The target is the NIF system FeS cluster assembly NifU N-terminal domain-containing protein.

Target sequence: MNFAKFQQLVEHRTGFRTMESPTATGEYFSDSCGDLYTFFLKVGPGDVIEDVSYFTTGCGFGTATCSLLVELVRGKTVDEALAISDADIEAALDGYPEKKRDYPERSRLALKAAIEDYRKGRAEGRITDAMLEQARGIAAAAAAANQPGTGTTSQDENAAPKVLNDGGTLTIKLH

Starting antibody Fv, with its heavy chain (HC) and light chain (LC) each numbered sequentially: VH: QVQLVQSGAEVKKPGSSVKVSCKASGGSLSNSKVSWVRQAPGQGLEWMGGITPRDDTTNYAQKFQGRVTITADESSAYMELSSLRSEDTAVYYCATLGPSGRLGALAYWGQGTLVTVSS VL: DIQMTQSPSTLSASVGDRVTITCRASQNIMNLLAWYQQKPGKAPNLLIYKASNLYTGVPSRFSGSGSGTEFTLTISSLQPDDLATYYCQQGGYRRTFGQGTKVEVK

Here is the predicted structure of the unmutated complex.
Amino acid sequence: MNFAKFQQLVEHRTGFRTMESPTATGEYFSDSCGDLYTFFLKVGPGDVIEDVSYFTTGCGFGTATCSLLVELVRGKTVDEALAISDADIEAALDGYPEKKRDYPERSRLALKAAIEDYRKGRAEGRITDAMLEQARGIAAAAAAANQPGTGTTSQDENAAPKVLNDGGTLTIKLH
Amino acid sequence: QVQLVQSGAEVKKPGSSVKVSCKASGGSLSNSKVSWVRQAPGQGLEWMGGITPRDDTTNYAQKFQGRVTITADESSAYMELSSLRSEDTAVYYCATLGPSGRLGALAYWGQGTLVTVSS
Amino acid sequence: DIQMTQSPSTLSASVGDRVTITCRASQNIMNLLAWYQQKPGKAPNLLIYKASNLYTGVPSRFSGSGSGTEFTLTISSLQPDDLATYYCQQGGYRRTFGQGTKVEVK
Repeated sequence: MNFAKFQQLVEHRTGFRTMESPTATGEYFSDSCGDLYTFFLKVGPGDVIEDVSYFTTGCGFGTATCSLLVELVRGKTVDEALAISDADIEAALDGYPEKKRDYPERSRLALKAAIEDYRKGRAEGRITDAMLEQARGIAAAAAAANQPGTGTTSQDENAAPKVLNDGGTLTIKLH
Repeated sequence: QVQLVQSGAEVKKPGSSVKVSCKASGGSLSNSKVSWVRQAPGQGLEWMGGITPRDDTTNYAQKFQGRVTITADESSAYMELSSLRSEDTAVYYCATLGPSGRLGALAYWGQGTLVTVSS
Repeated sequence: DIQMTQSPSTLSASVGDRVTITCRASQNIMNLLAWYQQKPGKAPNLLIYKASNLYTGVPSRFSGSGSGTEFTLTISSLQPDDLATYYCQQGGYRRTFGQGTKVEVK
């Protein structure tokens, strides 16, 4: 395993945040370890993943694997993201310890659930072309804000999206 | 229903280590996570860390990183705290998740183990 | 780490009063919040999980609400047996507890 990369992923936890007004969300609950994995997507025109984040109850391997998956899928289409296999995730860290080889699947299944939510929302008319265009605009604004000599974007820890137990759209569901 | 029984009270000197055990009866730890939570006299609850016994994956509170070691087998969990100081005087609890769907909630608690650190 | 702030730190109320305790998270934790009751000299008892779900055997006068960063525990009609300290806990990465709310019955 690439321990230097793993340590970076654990320390930085890139993408460990909820998302304001996500286009789609998905969850996976692991009965074997009792952990929840949640992915949030902002999807733009052409099914491009403009932003991706996650929240998990999991440990360092759980957070590192989710952050690795964030790096692998940002800017890809939802179809390209679905094509990423457990083997691709393992290879990106030069293998996982034998007891930790379930972590790629956990993160990938949560991402798959988010993409399925996106596809269902498109088919039902819940997710509109205007929402995709808005997501691209938000991503373009965030990219401009991150150029040298500008401030950081407002993706800090105190974001306050709504989380509803029963029935909001575009909100986090627990299953 | 799982019951958690902890080892007895301990008196330790500063700079030493303590290892507290937590034994499950009426069930197994392999399907859950075990957390360790402490409470100093007159103070609130403080999560120290936890373990997933199935794969030995640990997670530690930042405050205790480097001083705490949590281990487990099918029926027991252990917490070792090193480089003890007087402010480590507390009751130490082990606790487990309940049935699936509780999502980090600690349904079953041990009776607590008082650890006193004094010269 | 995610900080959990409870208010009030202490409250006194009469039997039959409606009691409300709040818990604020430093970042969005979805509904991954639990409430515990602890009586002096005893281990904590789980009251509420997933912000609003009543744990088995807990009296129906207890309820939980909230999501995101703001959460509430309500006791609809305070009883003498409710003399305790109450804690919230977030269930995300590196669990954390609120500092506690001591409830006294007048």

All structures and binding changes here were predicted by computer, and none was measured at the bench.

The LC M30R variant was predicted to keep about the same affinity. The CDR-L1 methionine had rested against target T38, F55 and I172, whereas arginine formed a salt bridge with target E27 and a hydrogen bond to T38 in a shifted pose. The polar gains may have offset the lost hydrophobic contact. The starting design remained the best so far.

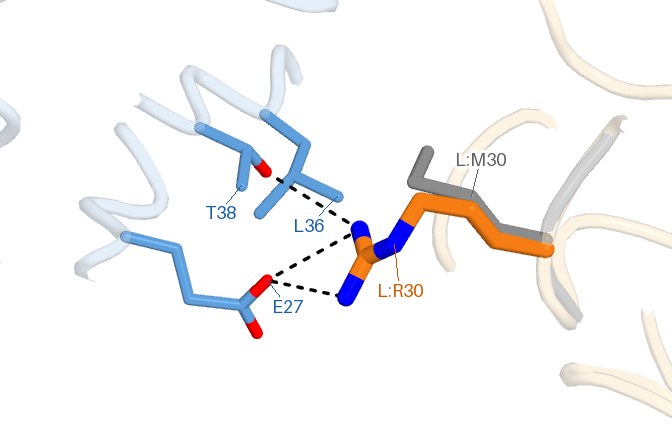
LC M30R near target E27, L36 and T38, with the old binder overlaid on the new pose, the old side chain gray, the new one orange and target residues blue. Only one of the repeated predictions is pictured each time, with dashes for its possible hydrogen bonds; only those that persist from model to model count as bonds in the text.

LC Q27D, when placed in the starting design, was predicted to be unfavorable to binding. This CDR-L1 glutamine had only grazed target F55 and N158. With aspartate, the antibody could not be placed reliably on the target, so no new contacts were available to explain the loss. The change was dropped.

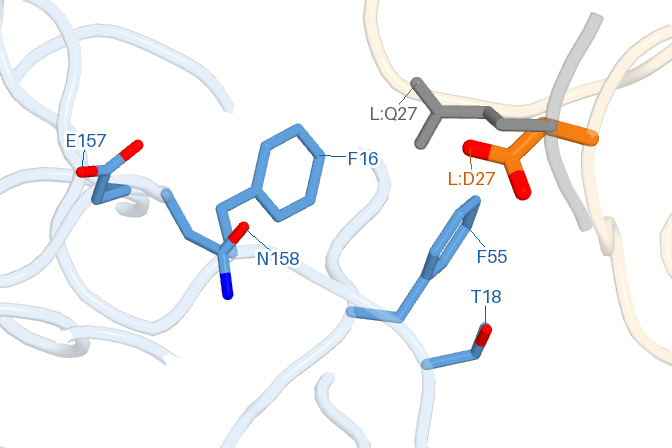
LC Q27D with target F16, T18, F55, E157 and N158.

HC D55N, HC L97F and LC N28H together had no real effect on predicted binding. In CDR-H2, asparagine preserved the aspartate's backbone hydrogen bond to target K100 and its hydrogen bond to target Y103, and also touched K99. The CDR-H3 phenylalanine brushed target C33 and G34, where leucine had brushed G34, and the CDR-L1 histidine lay against target T18 as asparagine had. The pose moved, but these contacts were largely conserved, which may explain the tie. None of the changes was kept.

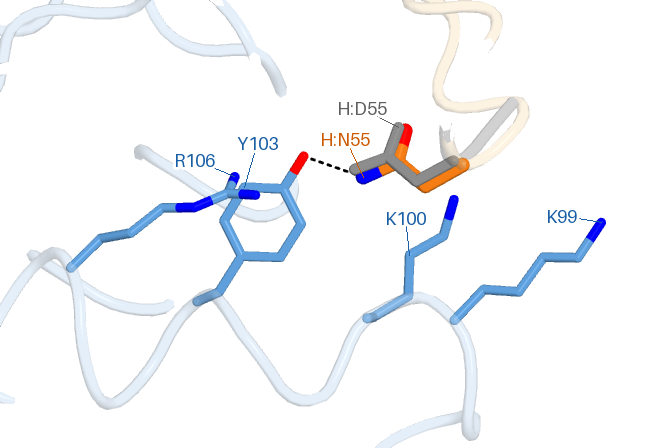
HC D55N with target K99, K100, Y103 and R106.

The computed outcome of HC S100H was no real change in binding. The CDR-H3 serine had no consistent contact with the target, and histidine only just reached target F29 in an altered pose. So light a touch probably added little, and the serine stayed.

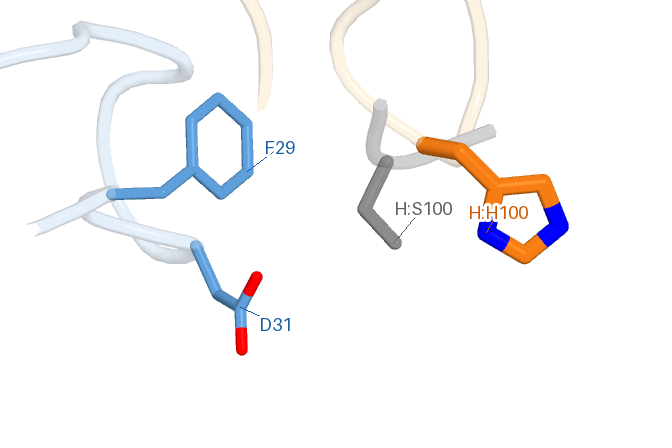
HC S100H with target F29 and D31.

With HC T57R, the modelled complex seemed more loosely bound. The CDR-H2 threonine had sat against target C59 and hydrogen-bonded to target K100. A long, positive side chain might fit poorly beside that lysine, but the variant's pose was too uncertain to confirm this. The change was set aside.

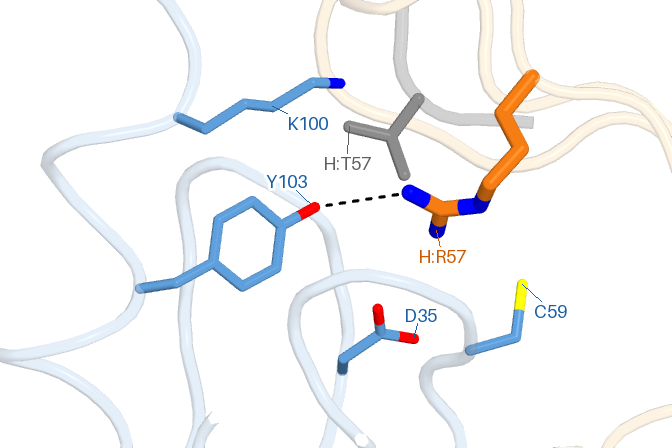
HC T57R with target D35, C59, K100 and Y103.

The HC G104L variant was predicted to gain a great deal of affinity. The CDR-H3 glycine had made no lasting contact, while leucine settled against target F29 and L36. As the pose adjusted, neighboring HC L103 gave up target L36 and LC M30 reached target T18. Covering two hydrophobic strand residues from a position that had lacked a side chain probably drove the gain. This became the best design so far.

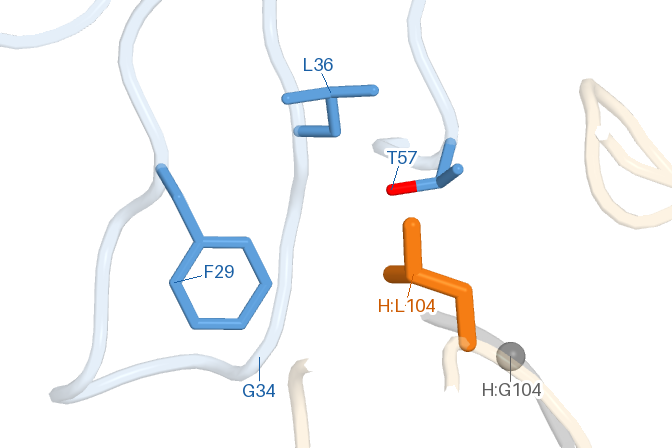
HC G104L with target F29, G34, L36 and T57.

It seemed from the prediction that LC Y93I, added to that design, was favorable to binding. The CDR-L3 tyrosine had contacted target R13, F16 and C59, and isoleucine retained only F16. The pose also changed, and LC M30 left target T18. These losses did not explain the improvement, although the large ring may have been an awkward fit. The change was carried forward alongside HC G104L.

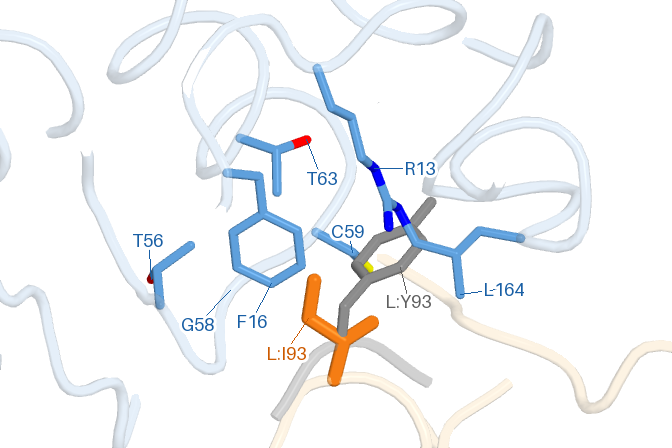
LC Y93I with target R13, F16, T56, G58, C59, T63 and L164.

HC N59V made little difference to predicted binding. Valine in CDR-H2 leaned on target C59 just as asparagine had, suggesting that this contact did not need an amide. The antibody repositioned, gaining contacts with target T18, L164 and T169 but losing some with D35, T38 and Y103. The best design so far was unchanged.

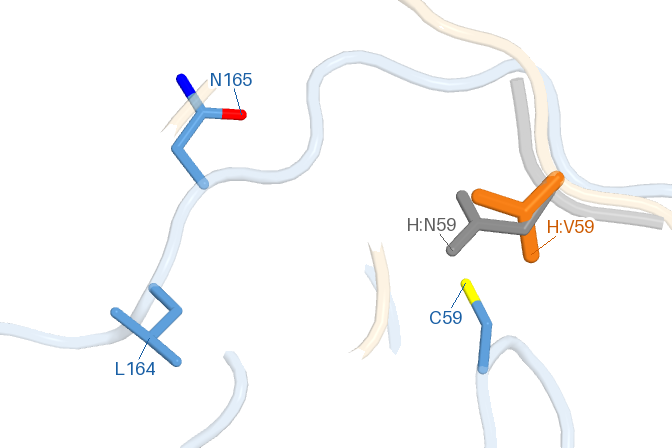
HC N59V with target C59, L164 and N165.

The predicted outcome of HC D55W was a large loss of binding. In the best design so far, the aspartate made a salt bridge and a backbone hydrogen bond with target K100, plus a hydrogen bond to target Y103. Tryptophan kept only the backbone bond and spread across target S32, C33, D102 and R106. In the displaced pose, HC K33 lost close contact with target D35, and LC M30 with target T38. Given the earlier tolerance of asparagine, this site appeared to suit a small polar side chain. Aspartate was retained.

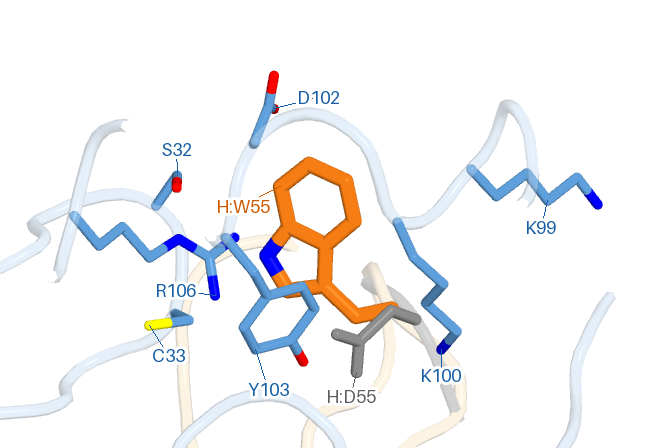
HC D55W with target S32, C33, K99, K100, D102, Y103 and R106.

With LC I93L, the modelled complex seemed just as tightly bound. Leucine kept isoleucine's contact with target F16 and also reached T57, G58, C59 and T63. Extra nonpolar contact may have been worth little in surroundings rich in hydroxyl and backbone groups. Isoleucine stayed in place.

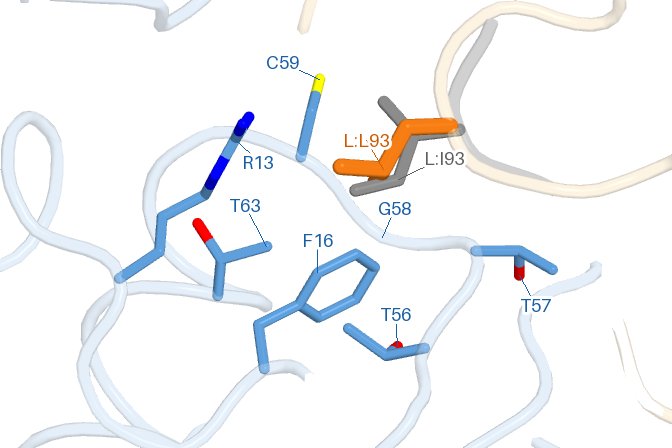
LC I93L with target R13, F16, T56, T57, G58, C59 and T63.

The HC N31Q variant was expected to hold its affinity about level. Both amides skimmed target D31 and S32 from CDR-H1, despite some movement of the pose. The longer side chain found no new partner, and the change was not adopted.

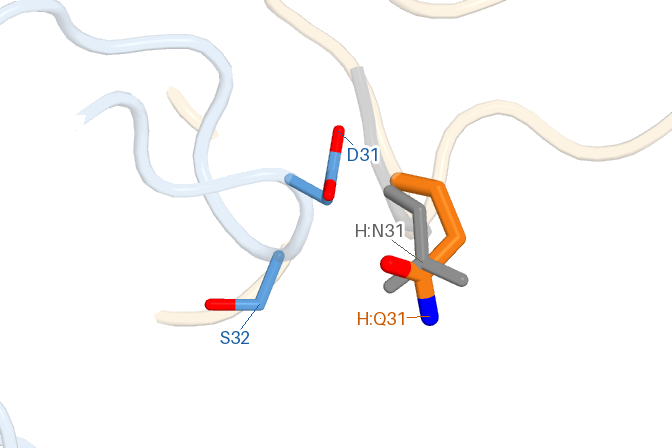
HC N31Q with target D31 and S32.

HC L104P, when placed in the best design so far, appeared strongly unfavorable to predicted binding. Leucine had covered target F29 and L36, but proline only grazed F29. The rearranged complex gained salt bridges from HC R54 to target D102 and from LC K50 to target E27, and a contact from HC N31 to target S32, yet these did not compensate. Like glycine, proline probably lacked the reach to cover the hydrophobic patch, and it may also have strained the loop. Leucine was kept.

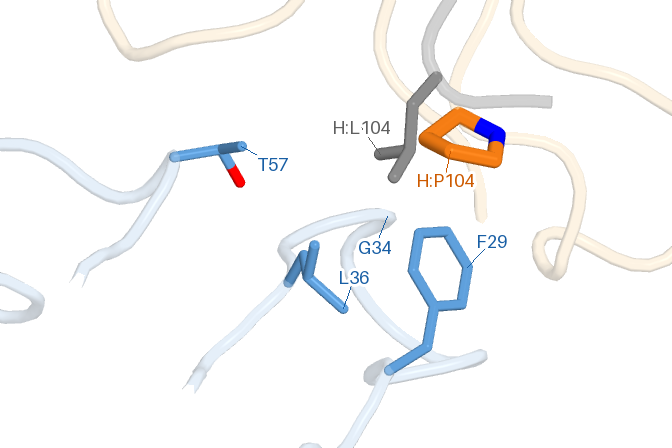
HC L104P with target F29, G34, L36 and T57.

HC N59V, LC M30R and LC I93Q together left predicted binding about the same. Valine maintained the contact with target C59. Arginine held on to target F55, gave up F40, touched T18, and again bonded to E27 and T38. Glutamine kept isoleucine's contact with target F16, reached T57, G58 and C59, and hydrogen-bonded to R13, T63 and the backbone of T56 and G58. However, the pose moved, and HC K33 lost close contact with target D35, as did LC L32 with target L36. Gains and losses may have cancelled, and the set was not carried forward.

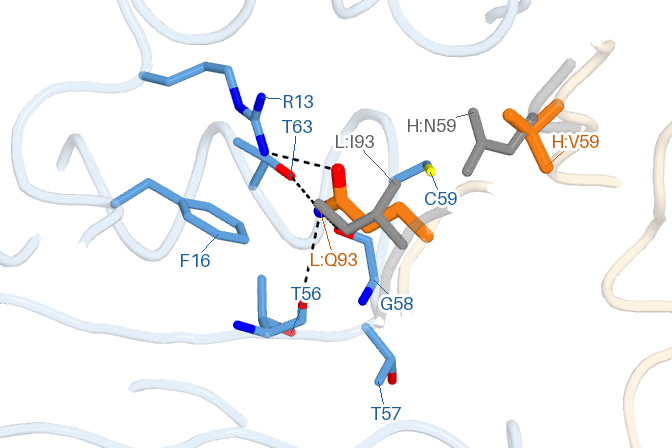
LC I93Q and HC N59V with target R13, F16, T56, T57, G58, C59 and T63.

The computed outcome of HC G101N, LC I29V and LC I93Q was a gain in binding. In CDR-H3, where glycine had scarcely reached target F29, asparagine lay against F29 and G34 and hydrogen-bonded to the backbone of target D31. The CDR-L1 valine, like the isoleucine before it, only brushed target F55. Glutamine again added hydrogen bonds to target R13, T63 and the T56 and G58 backbone while keeping F16. Elsewhere, HC N31, K33 and R54 engaged target S32 or C33, while some contact with G34, D35 and T38 was lost. The new hydrogen bonds plausibly helped, but no change could be credited alone, especially as glutamine had also appeared in the preceding tie. All three were kept.

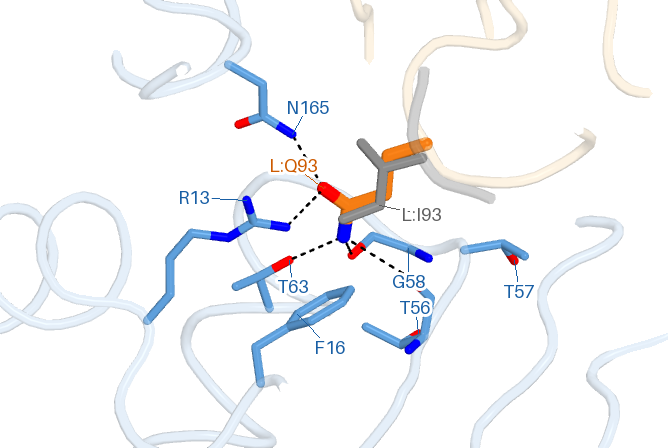
LC I93Q with target R13, F16, T56, T57, G58, T63 and N165.

That variant was the best overall, differing from the start by HC G101N, HC G104L, LC I29V and LC Y93Q. Its interface was modelled with confidence, and its predicted binding was far better than the starting design's.

Final sequence: VH: QVQLVQSGAEVKKPGSSVKVSCKASGGSLSNSKVSWVRQAPGQGLEWMGGITPRDDTTNYAQKFQGRVTITADESSAYMELSSLRSEDTAVYYCATLGPSNRLLALAYWGQGTLVTVSS VL: DIQMTQSPSTLSASVGDRVTITCRASQNVMNLLAWYQQKPGKAPNLLIYKASNLYTGVPSRFSGSGSGTEFTLTISSLQPDDLATYYCQQGGQRRTFGQGTKVEVK

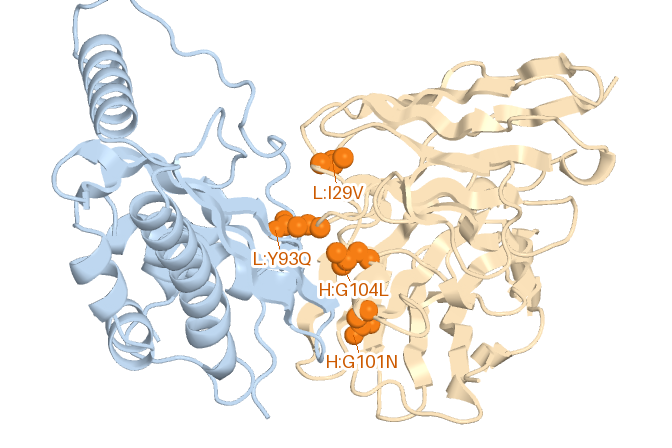
The whole final complex, with the target pale blue, the binder pale orange and the side chains that differ from the start as orange spheres.

Above all, the predictions favored a hydrophobic side chain with leucine's reach at HC 104, covering target F29 and L36. They also favored small polar residues at HC 55 and 57, facing target K100 and Y103. The best design had amides at HC 101 and LC 93 that bonded to the target's backbone, though their separate value was untested, and isoleucine or leucine also served at LC 93. Around these positions, LC M30 and L32 covered target F55, and salt bridges joined HC K33, HC D56, HC R102 and LC R94 to target D35, K99, D31 and D166, respectively.

The predictions argued against glycine or proline at HC 104, tryptophan at HC 55, arginine at HC 57, aspartate at LC 27 and tyrosine at LC 93. The changes tried at HC 31, HC 59, HC 100 and LC 30 offered no clear benefit, and added contacts did not reliably mean tighter predicted binding.